The starting design is a 121-residue nanobody set against a CRP-like cAMP-binding protein from Hyphomicrobiales. Every structure and binding effect described here is computed, not measured.

Target: MAEHHDYFLRKLRLGIELSQADRAALVGLCTPVRRVEPRTDLADEGSPRGGLILVLSGWACRYRVLANGNRQITGLLLPGDFSQPFGITPQRWSCSLMALTPATVCELSPRALRSLALAHPTIEDALWLDLYLERDLASELIVSLGRRSASERLACMLCEIYSRLKAVGLVDERSFDLPVTQADLADLLGLSAVHINRSLMDLRRRRLITWHGRRFEILRLRELLDLAQFEPVHSASLLSGTPELAHG

Starting nanobody: QVQLQESGGGLVQAGGSLRLSCAASGRISNMILMGWYRQAPGKERELVATIFISGRTNYADSVRGRFTIARDNAKNTVYLQMNSLNPEDTAVYYCNALEFDRDELEYELYWGQGTQVTVSS

Numbering runs sequentially along each chain, with no antibody scheme. The nanobody's CDR2 lies against a target helix bearing E124, D125, W128 and L129. From CDR3, L105 nestles among the target's C159, Y162, L225 and F230, while neighboring acidic residues pair with the target's K166, R174 and R222. The framework joins in, with Y37, R45 and W111 gathered around the target's E17.

## Candidate 1: position 30

Replacing N with E at position 30, in CDR1, is predicted to weaken binding greatly. The asparagine has no steady contact, and the glutamate rests against the target's S235. Adding a charge without a partner may be costly, though the contacts alone don't explain so large a drop.

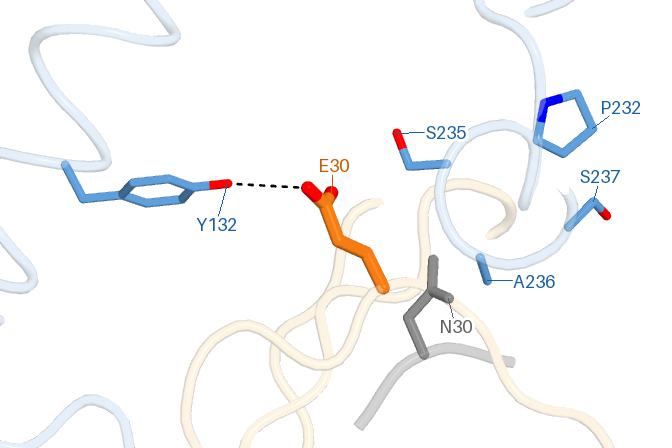
N to E at position 30 near the target's S235 and S237, with the old side chain gray, the new one orange and target residues blue. Only one of the repeated predictions is pictured each time, with dashes for its possible hydrogen bonds; only those that persist from model to model count as bonds in the text.

## Candidate 2: position 33

With L to I at position 33, also in CDR1, predicted binding is improved. Both side chains only graze the target's G15 and I16, so no new contact accounts for the gain. Isoleucine branches closer to the backbone and may steady the local shape. This becomes the working design.

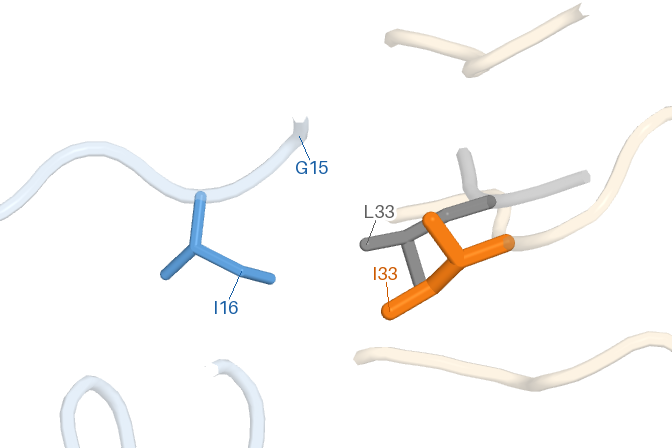
L to I at position 33, beside the target's G15 and I16.

## Candidate 3: positions 56 and 106

R to G at position 56 and E to V at position 106 give a candidate that ranks far worse. In CDR2, R56 forms a salt bridge with the target's E124 and lies against W128; glycine does neither. In CDR3, valine still touches the target's K166 but cannot pair with its charge as E106 does. Either loss could matter, and both replacements are dropped.

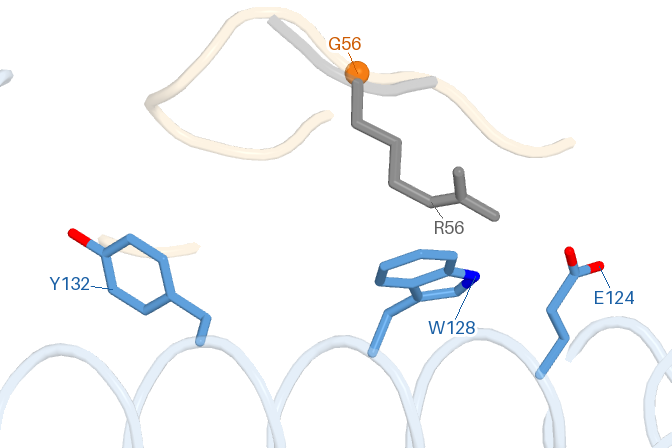
R to G at position 56, with the target's E124, W128 and Y132.

## Candidate 4: positions 33 and 96

This candidate takes I back to L at position 33 and N to D at position 96, and is predicted to bind far more weakly. The outgoing residues both brush the target's G15, and without them no reliable pose emerges. Since the starting design docks with L33, suspicion falls on D96, which may bring a charge into a sheltered spot at the base of CDR3.

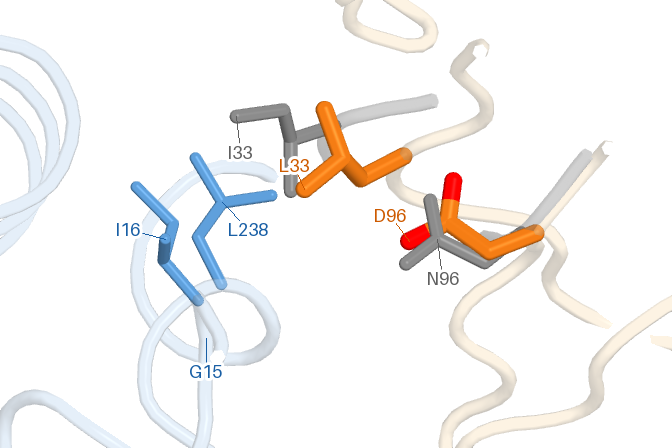
I to L at position 33 and N to D at position 96, near the target's G15 and I16.

## Candidate 5: positions 52 and 107

Predicted binding is sharply reduced by F to G at position 52 together with Y to F at position 107. In the working design, F52 covers the target's D125, W128 and L129, and Y107 leans on its L14 and L133. The candidate cannot be placed with confidence. Losing a whole ring seems more disruptive than losing a hydroxyl, but the two are not tested apart.

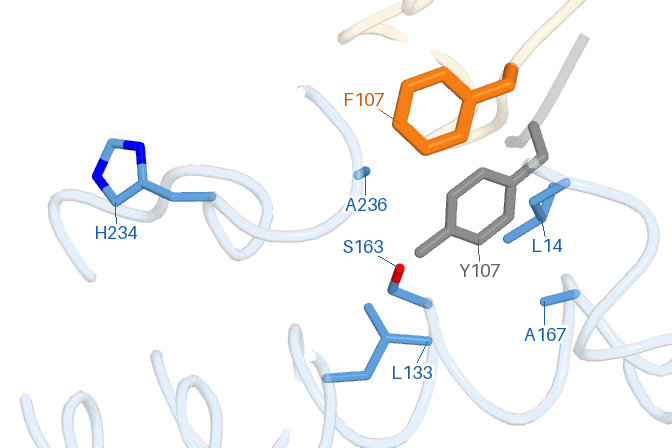
Y to F at position 107, with target residues including L14 and L133.

## Candidate 6: positions 54 and 103

Combining S to P at position 54 with D to E at position 103 is predicted to strengthen binding. Neither residue at 54 holds a steady contact here, and both acids at 103 form a salt bridge with the target's R222. Proline may stiffen CDR2, or glutamate's reach may help, but the contacts don't settle it. Both enter the working design.

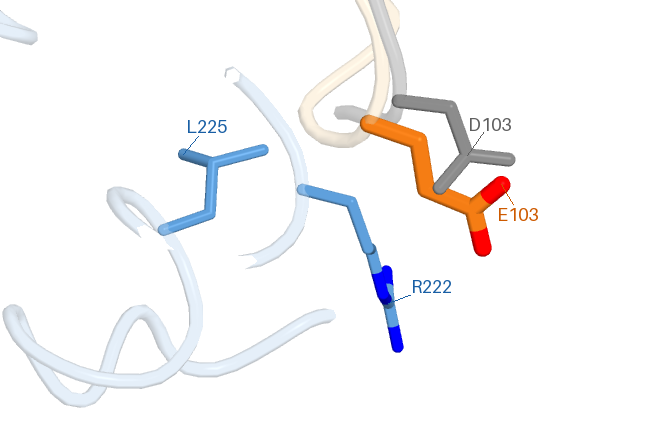
D to E at position 103, beside the target's R222 and L225.

## Candidate 7: positions 34 and 53

With M to V at position 34 and I to S at position 53, the nanobody is predicted to bind more tightly. V34 meets the target's L238, where methionine had no stable contact. S53 gives up isoleucine's packing on the target's L239 and instead hydrogen bonds to Y132 and S235.

The target's C-terminal tail also gains other partners: the nanobody's A24 touches L239, N30 bonds to the backbone of S235, and the backbone of M31 bonds to S237. Smaller side chains may make room for the tail to settle, though neither replacement can claim the credit alone. Both are carried forward.

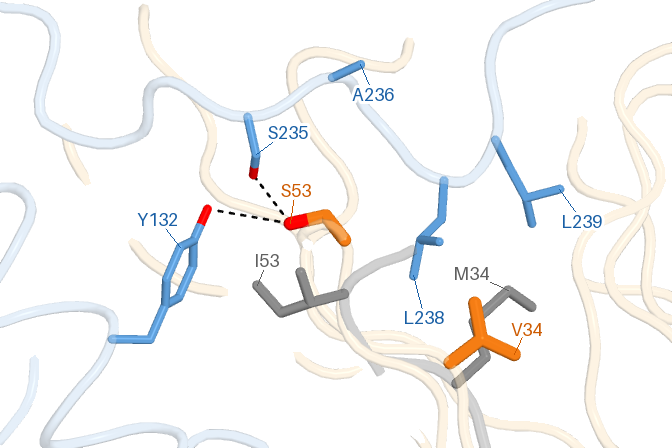
I to S at position 53 and M to V at position 34, with the target's Y132, S235, L238 and L239.

## Candidate 8: positions 26 and 56

G to D at position 26, paired with R to I at position 56, ranks far worse. The nanobody's R56 now bridges to both E124 and D125 on the target while lying against W128, and isoleucine keeps none of this. D26 loses glycine's faint touch on the target's G241. The tail contacts of the nanobody's A24, N30 and M31 also go, so the damage may have several sources.

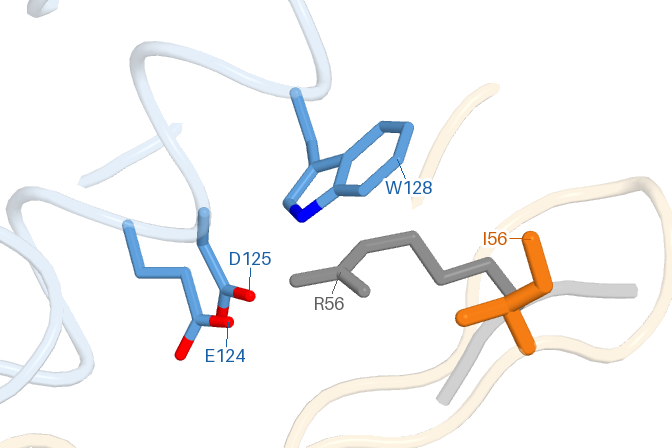
R to I at position 56, facing the target's E124, D125 and W128.

## Candidate 9: positions 30 and 109

Next come N to Y at position 30 and L to D at position 109, and predicted binding is greatly reduced. In the working design, N30 fits between the target's V233 and S237 and bonds to the S235 backbone, while L109 rests on the target's G15. The candidate has no trustworthy pose. A bulky ring could crowd the tail, and aspartate is a poor substitute for nonpolar packing.

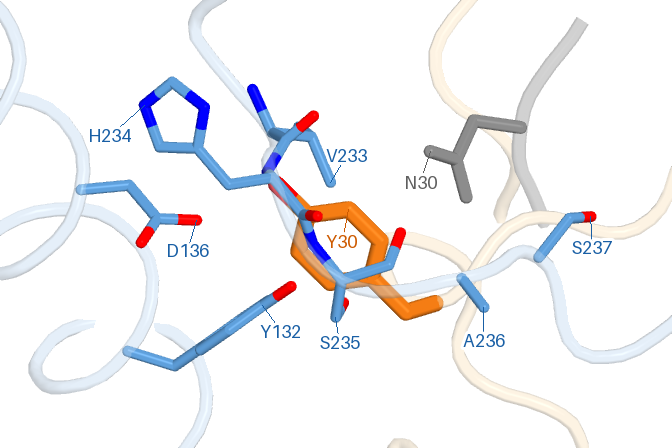
N to Y at position 30, laid onto the working design's pose near the target's V233, S235 and S237.

## Candidate 10: position 98

On its own, L to G at position 98 is predicted to weaken binding severely. This CDR3 leucine sits against the target's L14, G15 and L129, whereas glycine only skims G15. The nanobody's I32 picks up a contact with L129, but A24, N30 and M31 lose tail contacts. The leucine probably fills a hydrophobic gap that supports the wider interface.

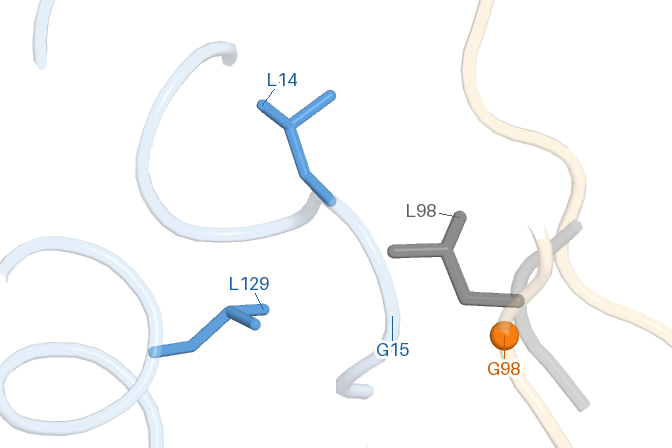
L to G at position 98, with the target's L14, G15 and L129.

## Candidate 11: position 32

The candidate with I to Y at position 32 ranks worse. Isoleucine lies against the target's Y132 and V233; tyrosine reaches instead to L133 and hydrogen bonds to D136. In CDR3, F100 leaves the target's P232 and E104 loses its salt bridge with R174. The new hydrogen bond apparently does not repay what the larger ring disturbs.

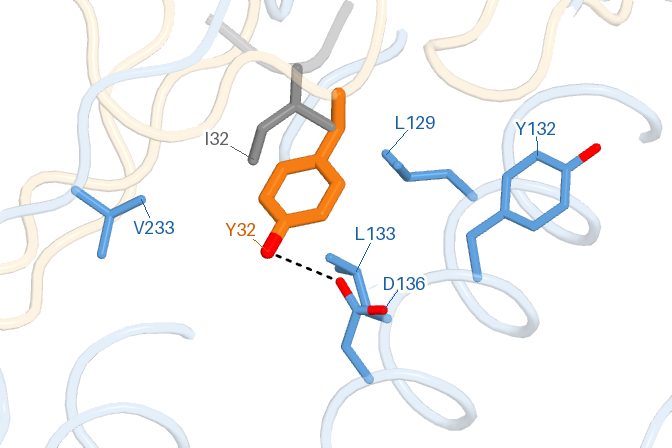
I to Y at position 32, among the target's Y132, L133, D136 and V233.

## Candidate 12: positions 29 and 56

Predicted binding is reduced with S to N at position 29 and R to Y at position 56. Serine's slight contact with the target's S237 disappears. Tyrosine might seem a match for the target's W128, yet it finds no steady contact and cannot replace arginine's salt bridges. The nanobody's A24, N30 and M31 again lose tail contacts.

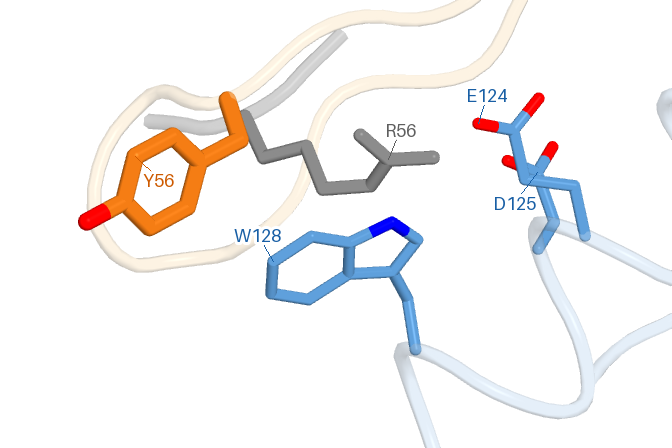
R to Y at position 56, near the target's E124, D125 and W128.

## Candidate 13: positions 53 and 56

Changing S back to I at position 53 and R to V at position 56 is predicted to weaken binding considerably. I53 trades hydrogen bonds with the target's Y132 and S235 for packing on L238 and L239, and V56 holds nothing steadily. The pose shifts, and the nanobody's M31 loses its backbone bonds to the tail. Nonpolar side chains seem unable to stand in for these polar links.

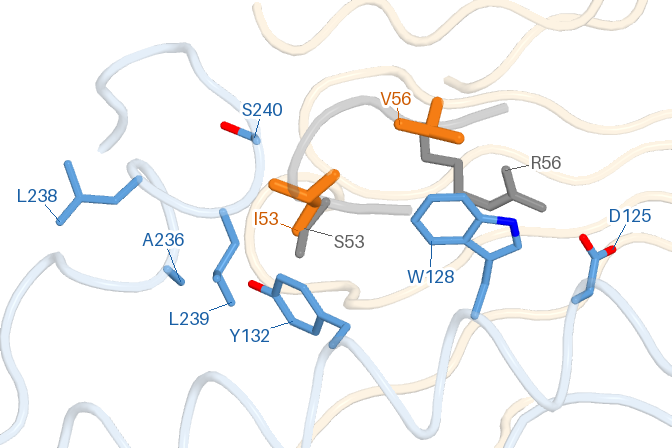
S to I at position 53 and R to V at position 56, with target residues including D125, W128, Y132 and L238.

## Candidate 14: positions 32 and 96

I to L at position 32 plus N to H at position 96 leaves the nanobody predicted to bind more weakly. Leucine keeps the contact with the target's V233 but misses Y132. Histidine, like asparagine, only grazes the target's G15. Isoleucine's shape may fit better at 32, although the histidine could also contribute to the decline.

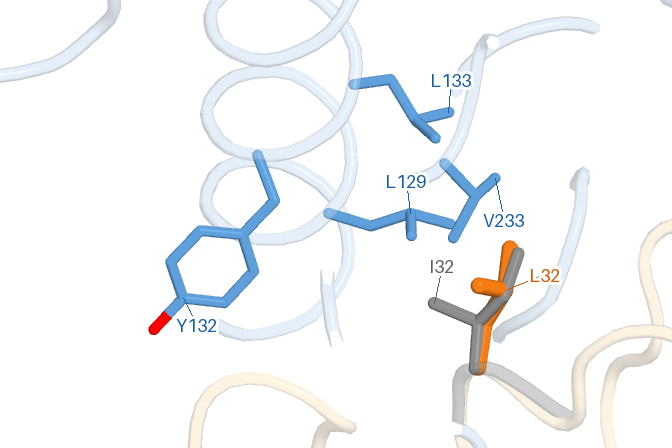
I to L at position 32, with the target's Y132 and V233.

## Candidate 15: positions 96 and 98

With N to S at position 96 and L to Q at position 98, the candidate ranks worse. Serine loses the marginal touch on the target's G15. Glutamine reaches G15 but no longer meets L14 or L129. As with glycine at 98, those leucines lose a hydrophobic partner, a plausible cause even though position 96 changes too.

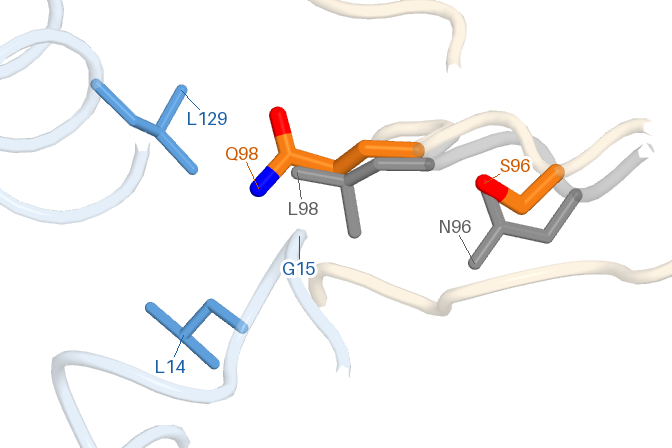
L to Q at position 98 and N to S at position 96, beside the target's L14, G15 and L129.

## Candidate 16: positions 56 and 103

R to V at position 56 and E back to D at position 103 are together predicted to weaken binding markedly. Valine just brushes the target's Y132, abandoning E124, D125 and W128. In the current pose, E103 is only loosely near the target's L221, R222 and L225, and D103 is similarly marginal. That makes the missing arginine the likelier cause.

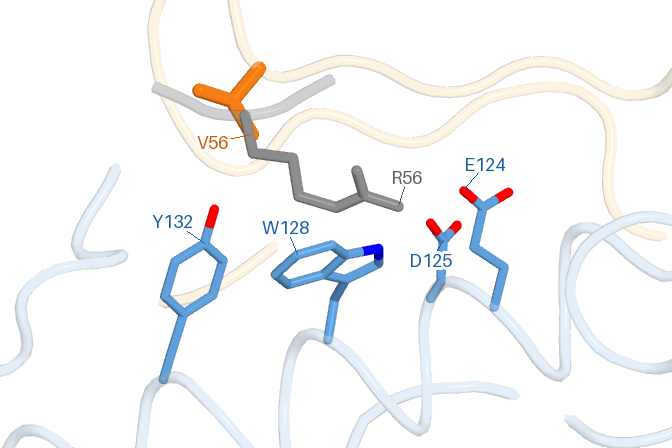
R to V at position 56, with the target's E124, D125, W128 and Y132.

## The resulting design

The best design overall is candidate 7, which ranks far better than the start and has a confidently predicted interface. It carries L to I at position 33, M to V at 34, I to S at 53, S to P at 54 and D to E at 103.

Final nanobody: QVQLQESGGGLVQAGGSLRLSCAASGRISNMIIVGWYRQAPGKERELVATIFSPGRTNYADSVRGRFTIARDNAKNTVYLQMNSLNPEDTAVYYCNALEFDREELEYELYWGQGTQVTVSS

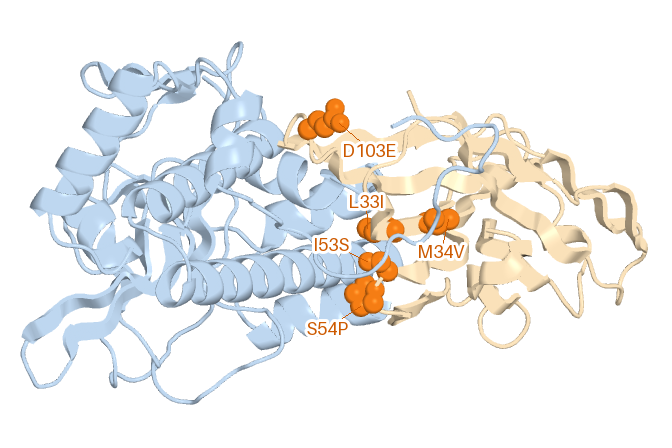
The final complex, with the target pale blue, the nanobody pale orange and the replaced side chains as orange spheres.

## What this target wants

At the target's E124, D125 and W128, the predictions favor arginine at nanobody position 56, offering both a positive charge and a long surface to pack against. Every candidate without it ranks worse, though each also carries a second replacement.

They also favor well-fitted hydrophobic side chains: leucine at 98 against the target's L14 and L129, isoleucine at 32 against Y132 and V233, isoleucine at 33, and probably phenylalanine at 52. The target's tail appears to suit compact residues, with valine at 34 for L238 and polar N30 and S53 for hydrogen bonds to S235. The nanobody's L105 in its hydrophobic pocket, E104 and E106 opposite basic residues, and the framework around the target's E17 persist in the final model, but are not tested individually.

The predictions argue against extra bulk at nanobody position 32, a tiny or polar residue at 98, and a new negative charge at 30 or, probably, 96.